# Mutations in a minibinder against an SRPBCC domain protein

The target was a ligand-binding SRPBCC domain-containing protein from Pseudomonadota.

Target sequence: MKIYRLYRRQELKMSIEQAWQFFSSPHNLNQITPSFFHVDITSPVPDDLYAGLMISYRMKAVFGISMAWLSEISHCEKPKRFIYQQCVGPFHFWNHEVSFTQQDEKIMLEDIVFYSMRWSWLGDLLHAMVIHDKLKRIFDARQDYLQAHWGTLAKSERL

Starting binder sequence: MEELLKYIADFYKELFGKEFKSAEEIFDFLSQFSDEDARRVAEAFKKRLRQDYKDGKLANLSDEEMAVVEFILF

In silico complex, binder last:
Amino acid sequence: MKIYRLYRRQELKMSIEQAWQFFSSPHNLNQITPSFFHVDITSPVPDDLYAGLMISYRMKAVFGISMAWLSEISHCEKPKRFIYQQCVGPFHFWNHEVSFTQQDEKIMLEDIVFYSMRWSWLGDLLHAMVIHDKLKRIFDARQDYLQAHWGTLAKSERL
Amino acid sequence: MEELLKYIADFYKELFGKEFKSAEEIFDFLSQFSDEDARRVAEAFKKRLRQDYKDGKLANLSDEEMAVVEFILF
Repeated sequence: MKIYRLYRRQELKMSIEQAWQFFSSPHNLNQITPSFFHVDITSPVPDDLYAGLMISYRMKAVFGISMAWLSEISHCEKPKRFIYQQCVGPFHFWNHEVSFTQQDEKIMLEDIVFYSMRWSWLGDLLHAMVIHDKLKRIFDARQDYLQAHWGTLAKSERL
Repeated sequence: MEELLKYIADFYKELFGKEFKSAEEIFDFLSQFSDEDARRVAEAFKKRLRQDYKDGKLANLSDEEMAVVEFILF
């Protein structure tokens, strides 16, 4: 079984308070996810995150299959960082840290994901074939959205 | 997940003429490819999978296997 890592960093023209307000909302994160991955949030979402908060989602059924995703906020250090991890879902393990570092009138957003696939070698095969690229495209779409709204670099440069 | 693995093994057998008995064997085989060639194999796989999905040829898959297929395609 392999442990995979996805890392992204992106400079955004936001205050750290603005970044916290935006990224700590599951609704906002859903909006920047590609439409083919939109999910319905099925649990109450409080105004602020806290450690131990459980957030549940439901994917759209195509063949009448309803897939539940359950995440826990395992760490919350407002306004600097939070960690959520998947309790139920397609991964064996999924831990996503989101952090913000203030740099003058900008922030550095960092996403660090550690994850592993279910189903032993079949999961690792599916990862090598299709899932790694799928995850890359999701995070690329997130970065493109954020660049368009709060980007600090010349429009021709991409991270 | 037995039926999805069999489907993948059949795809590799049809494309490369090799019999594979485990996901590990297919994984090791794929690791020999350049990134570009591996991407071409992945696109061929998705094309066949999409056609079989449309044609109703995946009825033997479990609900969990079908959820994975739909994640791959959509």

All structures and binding outcomes described here were predicted by computation, and none was measured in an experiment.

## p.Ala67Glu/p.Glu70Lys

The mutant p.Ala67Glu/p.Glu70Lys ranked far lower than the starting design, which remained the baseline. In binder helix 4, Ala67 had rested against target Met67, whereas Glu67 formed a salt bridge with target Arg118 and touched Trp119. Binder Glu70 had only grazed target Val62 and Phe63, and Lys70 lay against Ile65. Binder Leu5 and Ala23 both lost target Leu122, but other contacts appeared, and this mixed picture did not explain so large a drop.

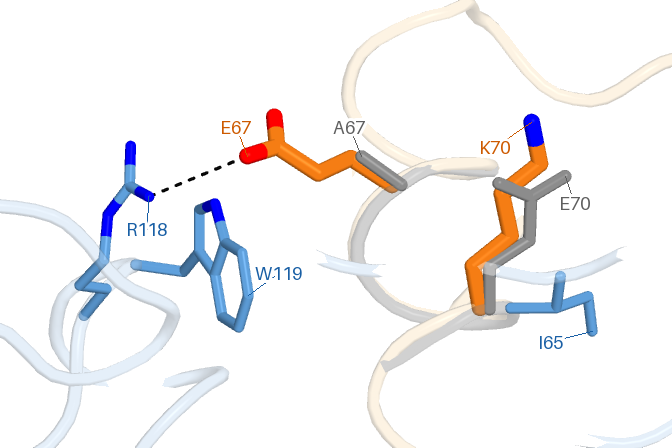
The p.Ala67Glu/p.Glu70Lys sites near target Ile65, Arg118 and Trp119, with the old binder laid onto the new pose, old side chains in gray, new ones in orange and target residues in blue. The close-ups each come from a single predicted structure, whose polar contacts are dashed; a bond that most other predictions lack is treated as absent in the text.

## p.Tyr53Phe/p.Val68Ala

The predicted effect of p.Tyr53Phe/p.Val68Ala was positive, and this mutant became the baseline. Binder residue 53, in helix 3, shed its hydroxyl while staying against target Phe63, and the smaller Ala68 in helix 4 still touched target Trp119. Elsewhere, binder Leu4 and Ile8 reached target Leu122 and Leu125, respectively. A less polar ring may have suited its hydrophobic neighbor, or alanine may have eased the fit beside the tryptophan; the two contributions could not be separated.

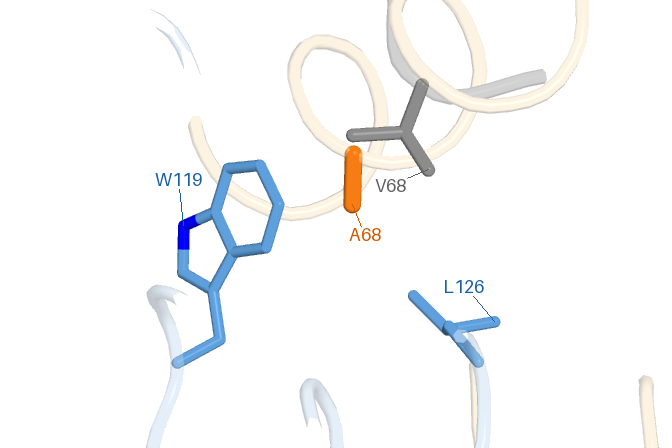
The p.Val68Ala site with target Trp119 and Leu126.

## p.Leu49Tyr/p.Phe71Leu

With p.Leu49Tyr/p.Phe71Leu, the binder was predicted to bind much more weakly, so neither mutation was kept. Binder Phe71, in helix 4, had occupied a hydrophobic pocket lined by target Met59, Met67, Pro90, Phe91, Trp119 and Ile131. Leu49, in helix 3, had scarcely reached target Phe63. The mutant could not be placed reliably on the target, so its contacts were unknown. Leucine may have underfilled the pocket, or the bulkier tyrosine may have disturbed the binder's own packing.

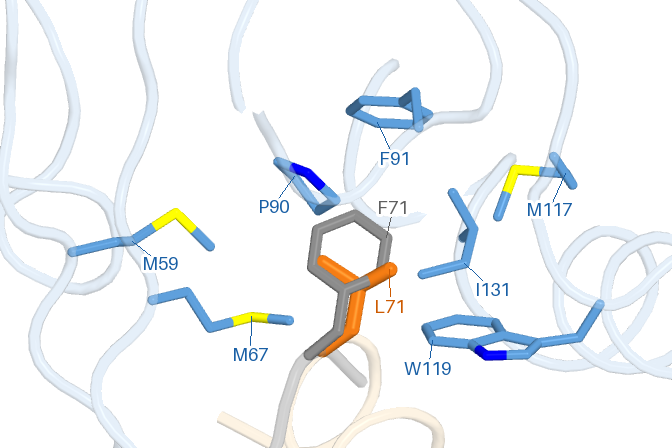
The p.Phe71Leu site among target Met59, Met67, Pro90, Phe91, Met117, Trp119 and Ile131.

## p.Ala42Arg/p.Ala67Glu

The pair p.Ala42Arg/p.Ala67Glu ranked higher and was carried forward. Both alanines had made only marginal contact with the target. From binder helix 3, Arg42 now lay along target Val130 and formed a salt bridge with Asp133, while binder Glu67 paired with target Arg118. Two earlier bridges disappeared, from binder Arg39 to target Asp133 and from binder Glu43 to target Arg137, so the new charges were perhaps better placed. Glu67 had also been part of the first mutant, which showed how little one pair revealed about either of its members.

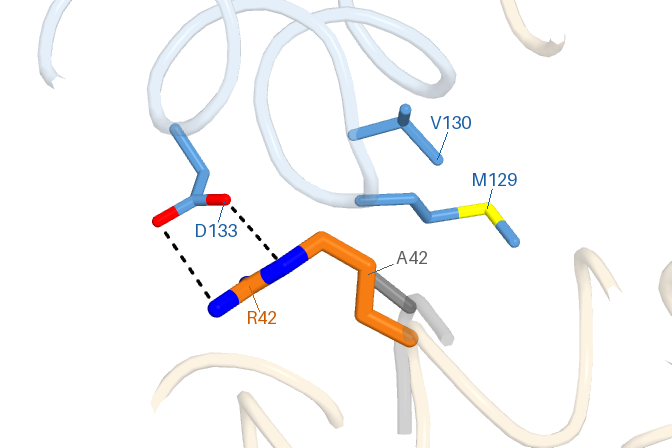
The p.Ala42Arg site beside target Met129, Val130 and Asp133.

## p.Tyr12Glu/p.Phe74Tyr

The predicted effect of p.Tyr12Glu/p.Phe74Tyr was strongly negative, and the baseline stood. In binder helix 1, Tyr12 had covered target Met129, which Glu12 hardly touched. At the binder's C terminus, Tyr74 retained the phenylalanine's contacts with target Phe37, Met59 and Lys60, lost Val39 and added a hydrogen bond to the backbone of His38. Trading an aromatic ring for a carboxylate beside a methionine was a plausible cost, although Tyr74 could also have contributed.

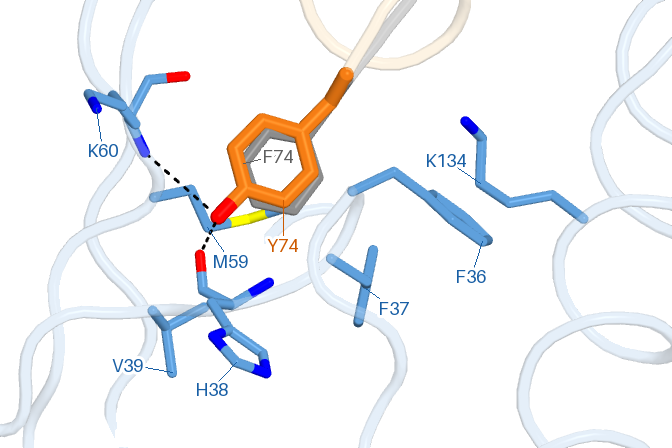
The p.Phe74Tyr site with target Phe37, His38, Val39, Met59, Lys60 and Lys134.

## p.Phe27Lys/p.Arg50Glu

The mutant p.Phe27Lys/p.Arg50Glu was predicted to bind more tightly and became the new baseline. In binder helix 2, Phe27 had touched target Asp124, Leu125 and Ala128, while Lys27 touched only Leu125. In helix 3, Glu50 settled against target Phe63, which Arg50 had merely brushed. Binder Met1, Ala23 and Leu30 gained contacts with target Trp121, Leu125 and Met129, respectively, though helix 4 lost some packing. Removing the rigid ring may have let the binder sit better along the target helix.

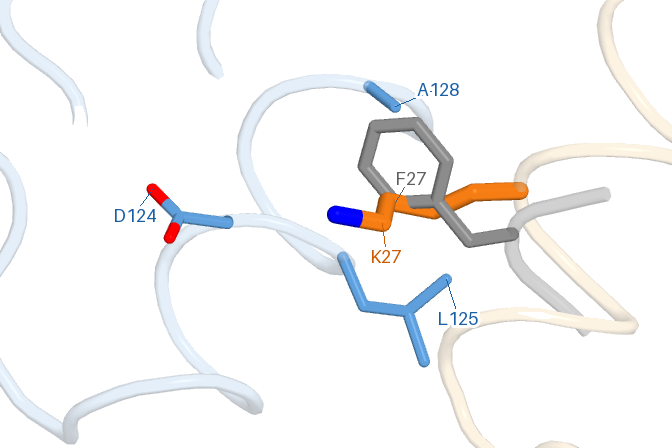
The p.Phe27Lys site facing target Asp124, Leu125 and Ala128.

## p.Arg42Ile/p.Phe74Leu

Next, p.Arg42Ile/p.Phe74Leu ranked lower and was set aside. Binder Ile42 contacted target Met129, Val130 and Asp133 but could not replace the arginine's salt bridge. Binder Arg39 took over that pairing, while also approaching the like charge of target Lys136. At the binder's end, Leu74 kept target Phe37 and Met59 but exchanged Ala61 and Met67 for Lys60. Either poorer charge matching or reduced hydrophobic burial could have accounted for the decline.

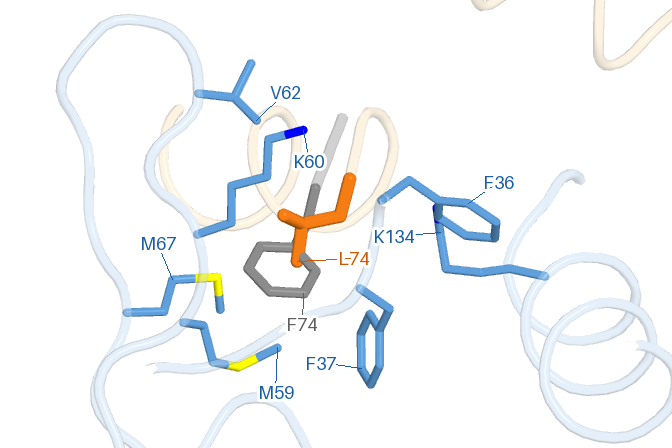
The p.Phe74Leu site near target Phe37, Met59, Lys60, Met67 and Lys134.

## p.Lys27Phe/p.Ala68Val

Restoring two starting residues through p.Lys27Phe/p.Ala68Val gave a mutant predicted to bind worse, so Lys27 and Ala68 stayed. Binder Phe27 spread beyond target Leu125 to Lys2, Trp121, Asp124 and Ala128, and Val68 remained on target Trp119. However, binder Met1, Leu4 and Ile8 lost their respective contacts with target Trp121, Leu122 and Leu125. Extra bulk at one or both sites may have held the binder's N-terminal region away, despite the richer local packing.

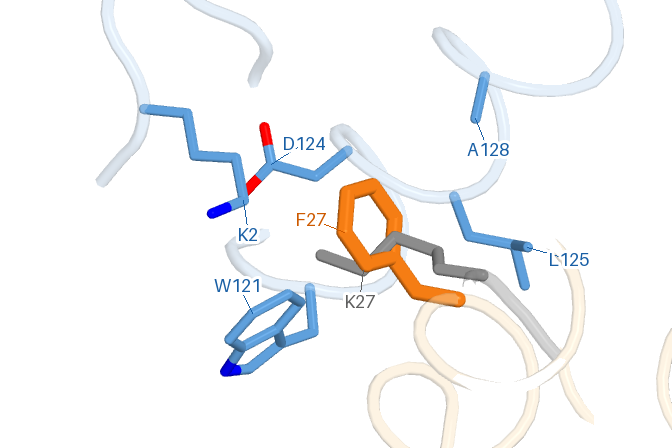
The p.Lys27Phe site with target Lys2, Trp121, Asp124, Leu125 and Ala128.

## p.Glu64Met/p.Glu67Met

For p.Glu64Met/p.Glu67Met, the predicted effect was negative, leaving the baseline unchanged. In binder helix 4, Met64 lay on target Trp119 as the glutamate had. The binder's new Met67 gave up the salt bridge to target Arg118 and made only glancing contacts nearby. The likeliest reading was that a useful charge pair had been removed with little hydrophobic packing in return.

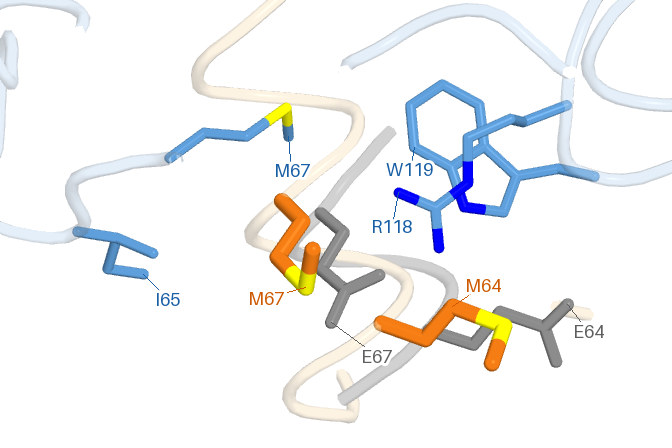
The p.Glu64Met/p.Glu67Met sites beside target Ile65, Met67, Arg118 and Trp119.

## p.Tyr12Trp/p.Arg42Pro

The mutant p.Tyr12Trp/p.Arg42Pro was predicted to bind more weakly and was not retained. Binder Trp12 preserved the contact with target Met129. Binder Pro42 still touched target Val130 and Asp133, but the salt bridge was gone. Proline also lacks the amide hydrogen used in helical hydrogen bonding, so it may have strained helix 3. A cost from the larger ring at position 12 could not be excluded.

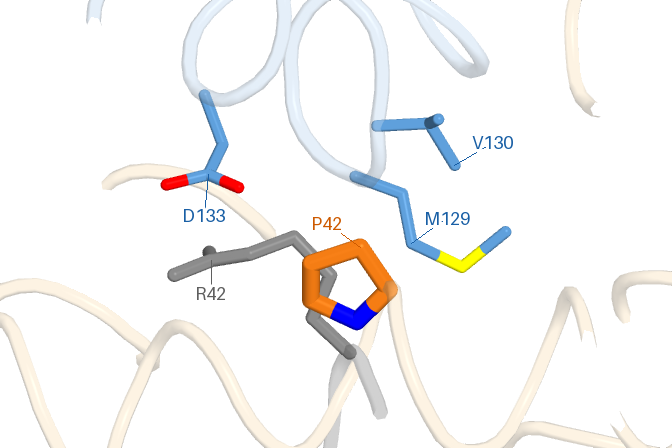
The p.Arg42Pro site with target Met129, Val130 and Asp133.

## p.Met1Arg/p.Phe53Val

The combination p.Met1Arg/p.Phe53Val ranked far lower than the baseline and was discarded. The binder's N-terminal Met1 had nestled among target Trp119, Trp121 and Leu122, and its Phe53 had covered target Phe63 and Ile65. Neither replacement held a stable contact with the target, and the binder shifted position. Arginine was probably too polar for the first patch and valine too short for the second, although their shares of the loss were unknown.

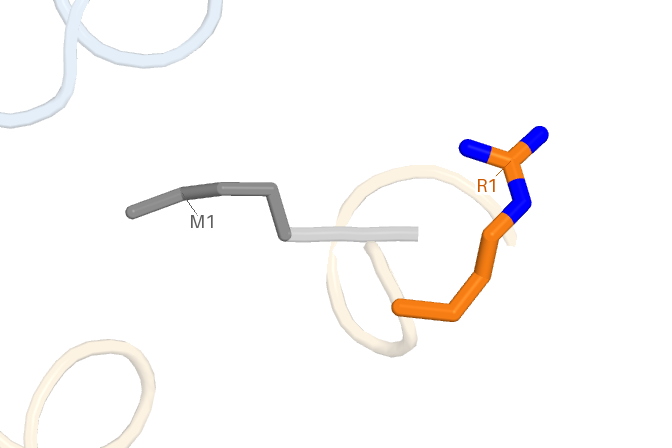
The p.Met1Arg site, with the old binder laid onto the new pose and no target residue near enough to draw.

## p.Tyr12Val/p.Ala68Phe

A binder carrying p.Tyr12Val/p.Ala68Phe was predicted to bind much worse, and the baseline was kept. Binder Tyr12 and Ala68 had contacted target Met129 and Trp119, respectively, but no dependable arrangement emerged for the mutant complex. Valine may have left the methionine uncovered, and phenylalanine may have crowded the tryptophan. The latter idea agreed with both earlier comparisons at position 68, in which the design with the smaller residue had ranked higher.

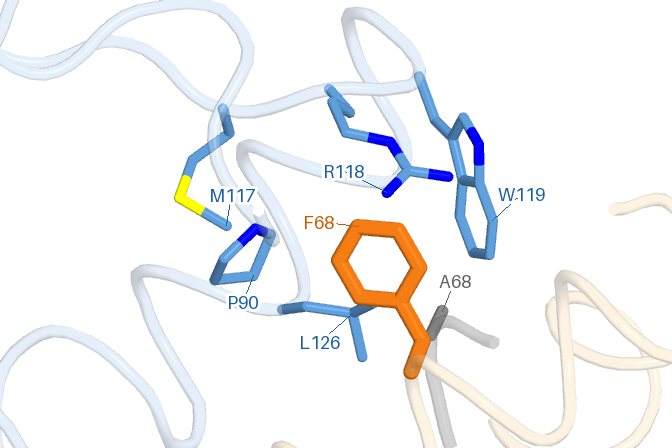
The p.Ala68Phe site near target Pro90, Met117, Arg118, Trp119 and Leu126.

## p.Glu70Lys/p.Phe74Leu

The mutant p.Glu70Lys/p.Phe74Leu ranked about the same as the baseline and did not replace it. Binder residue 70 touched target Ile65 with either charge. Leu74 again traded target Ala61 and Met67 for Lys60, and binder Glu67 lost its bridge to target Arg118, suggesting that this bridge was dispensable here. The result also pointed to Ile42 as the costlier half of p.Arg42Ile/p.Phe74Leu, unless Lys70 was masking a penalty from Leu74.

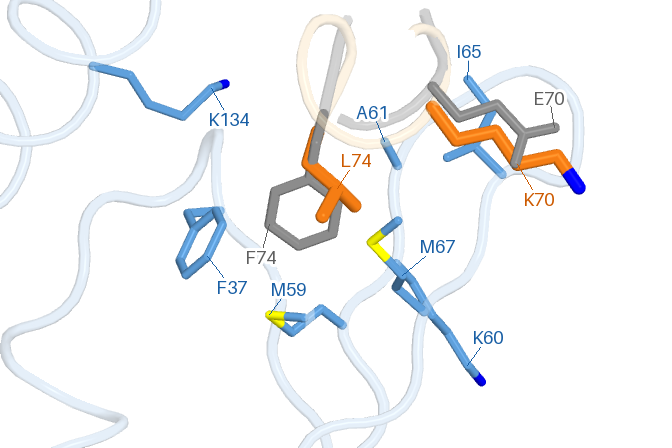
The p.Glu70Lys/p.Phe74Leu sites with target Phe37, Met59, Lys60, Ala61, Ile65, Met67 and Lys134.

## p.Met1Ile/p.Ile72Leu

The predicted effect of p.Met1Ile/p.Ile72Leu was negative, and both mutations were dropped. Binder Ile1 kept target Trp119 and Leu122 but no longer reached Trp121. In helix 4, Leu72 retained target Leu126 and Val130 and added Ile131, yet its backbone lost a hydrogen bond to target Lys134. Since both replacements remained hydrophobic, side-chain length or branching probably made the difference.

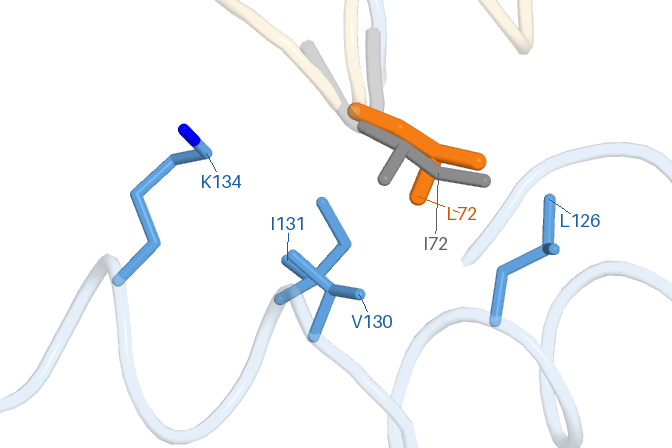
The p.Ile72Leu site among target Leu126, Val130, Ile131 and Lys134.

## p.Lys27Val/p.Phe74Tyr

With p.Lys27Val/p.Phe74Tyr, the design was predicted to bind more weakly, so the baseline held. Binder Val27 touched target Ala128 as well as Leu125. Tyr74 again formed a hydrogen bond to the backbone of target His38 and exchanged Ala61 for Lys60. Meanwhile, binder Phe53 and Lys54 lost target Ile65 and Phe63, respectively. Both mutants containing Tyr74 had ranked lower, suggesting that its added hydrogen bond was too little to offset the accompanying changes.

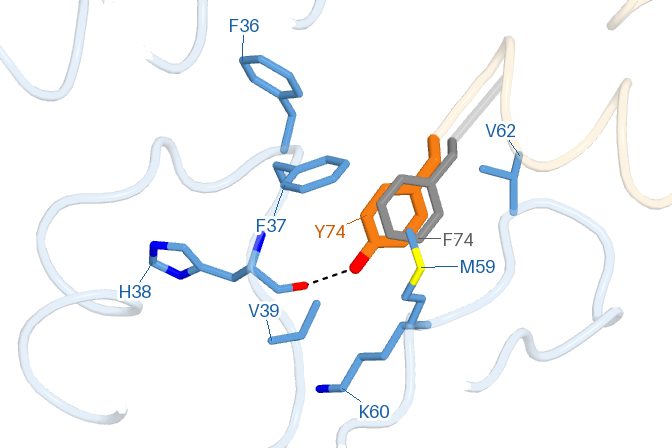
The p.Phe74Tyr site beside target Phe37, His38, Met59, Lys60 and Val62.

## p.Tyr12Phe/p.Phe74Ser

The pair p.Tyr12Phe/p.Phe74Ser had a strongly negative predicted effect and was not adopted. Its position on the target was too uncertain to assign contacts. In the baseline, binder Tyr12 had touched target Met129, and Phe74 had covered target Phe37, Met59, Ala61 and Met67. Placing a small, polar serine on that hydrophobic patch seemed the more drastic change, but the loss of the Tyr12 hydroxyl was not tested alone.

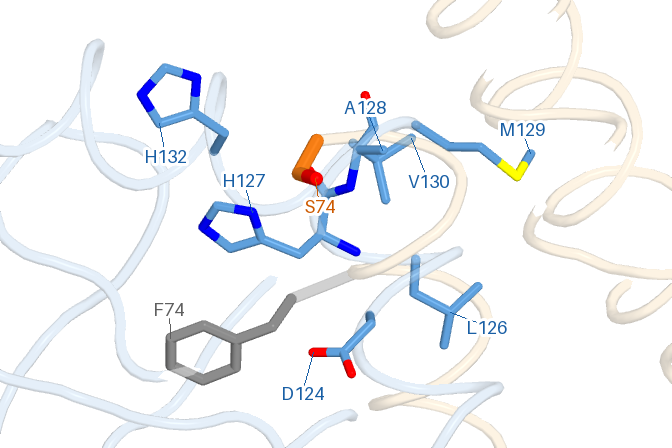
The p.Phe74Ser site, with the mutant laid onto the earlier design's pose and target Asp124, Leu126, His127, Ala128, Met129, Val130 and His132 drawn.

## p.Phe71Leu/p.Ile72Leu

The neighboring mutations p.Phe71Leu/p.Ile72Leu produced a design that ranked lower and was set aside. Binder Leu71 still reached target Pro90, Trp119 and Ile131, but lost the ring's contacts with Met67, Phe91 and Met117. Binder Leu72 stayed on target Leu126 and Val130 and once more lacked the backbone hydrogen bond to Lys134. An incompletely filled pocket and the missing bond were both plausible causes.

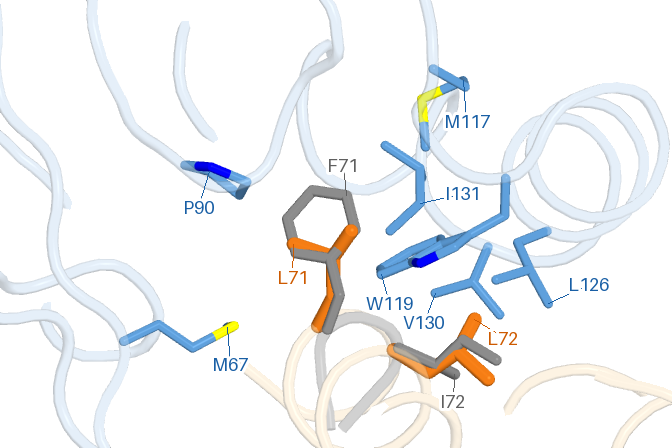
The p.Phe71Leu/p.Ile72Leu sites with target Met67, Pro90, Met117, Trp119, Leu126, Val130 and Ile131.

## p.Ile72Val/p.Phe74Ile

The mutant p.Ile72Val/p.Phe74Ile was predicted to bind better and became the baseline. Binder Val72, branched at the beta carbon like isoleucine, kept target Leu126 and Val130 along with the backbone hydrogen bond to Lys134. Ile74 preserved its own backbone bond to that lysine and the contacts with target Phe37, Met59 and Met67, while exchanging Ala61 for Ile65. Binder Glu67 also gained target Trp119. The more compact side chains may have seated the binder's C-terminal region more snugly, though neither could be credited alone.

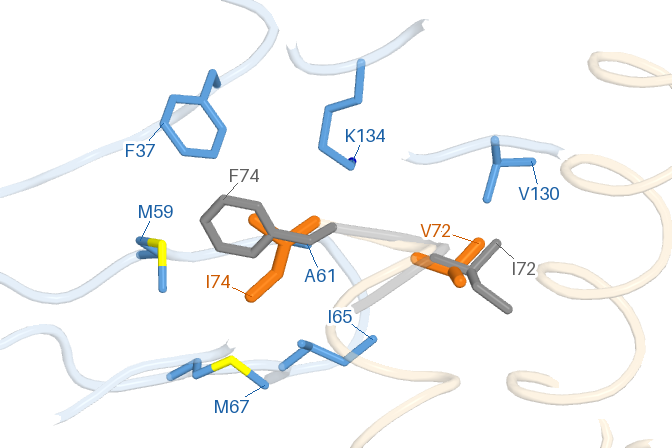
The p.Ile72Val/p.Phe74Ile sites near target Phe37, Met59, Ala61, Ile65, Met67, Val130 and Lys134.

## p.Tyr12Asp/p.Glu70Val

Against that baseline, p.Tyr12Asp/p.Glu70Val ranked lower and was not kept. Binder Val70 extended its contacts from target Ile65 to Val62 and Met67, but Asp12 only skimmed target Met129. Contacts around binder helix 1 also changed: Phe11 reached target Met129, and Ile8 switched from target Leu125 to Leu126. As with Glu12, a carboxylate was probably a poor substitute for the ring, although the effect of Val70 itself remained unresolved.

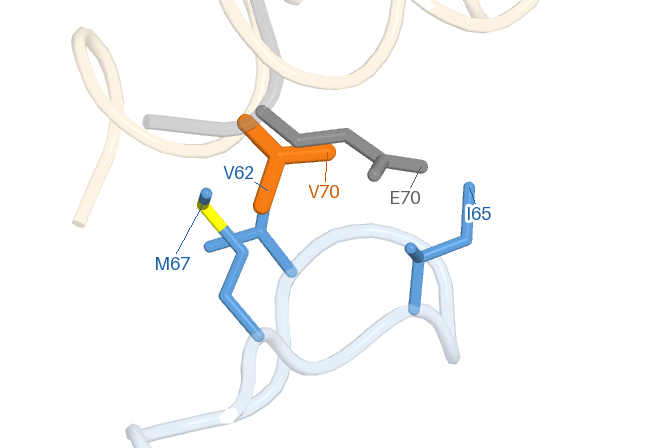
The p.Glu70Val site with target Val62, Ile65 and Met67.

## The final design and what the predictions favored

The best design carried p.Phe27Lys/p.Ala42Arg/p.Arg50Glu/p.Tyr53Phe/p.Ala67Glu/p.Val68Ala/p.Ile72Val/p.Phe74Ile. It ranked far higher than the starting design, and its interface was predicted with confidence.

Final binder sequence: MEELLKYIADFYKELFGKEFKSAEEIKDFLSQFSDEDARRVREAFKKRLEQDFKDGKLANLSDEEMEAVEFVLI

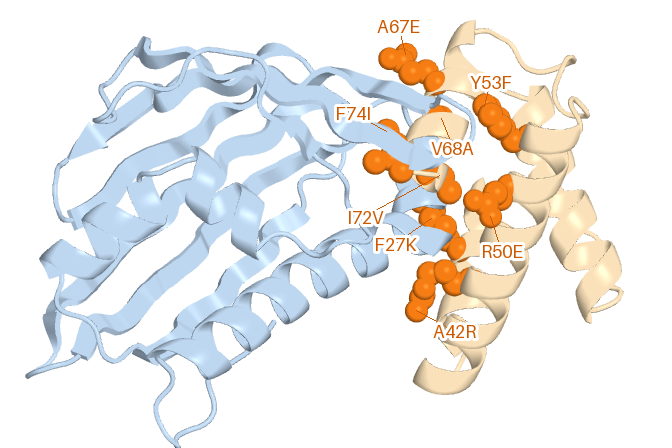
The whole final complex, with the target in pale blue, the binder in pale orange and side chains that differ from the start as orange spheres.

The predictions favored a mostly hydrophobic interface anchored by binder helix 4 and the C terminus. Because mutations came in pairs, each positional preference was an inference. Binder position 71 suited phenylalanine, which filled the pocket around target Pro90, Phe91, Trp119 and Ile131. Position 68 suited a small alanine beside target Trp119, and position 72 a beta-branched residue that preserved the backbone bond to target Lys134. Position 74 suited a hydrophobic side chain, such as isoleucine, against target Phe37, Met59 and Met67.

Around this core, the favored binder placed Met1 among target Trp119, Trp121 and Leu122, Tyr12 on target Met129, and Phe53 on target Phe63 and Ile65. Its Lys27 and Glu50 lay against target Leu125 and Phe63, respectively. Complementary charge was favored at binder Arg42, opposite target Asp133, and less clearly at binder Glu67, opposite target Arg118.

The predictions disfavored binders that replaced Met1, Tyr12 or Arg42, shrank the ring at 53, added bulk at 68, put leucine at 71 or 72, or placed serine or tyrosine at 74. Additional contacts at a single site were an unreliable guide, since several mutants gained them while losing packing elsewhere and ranked lower.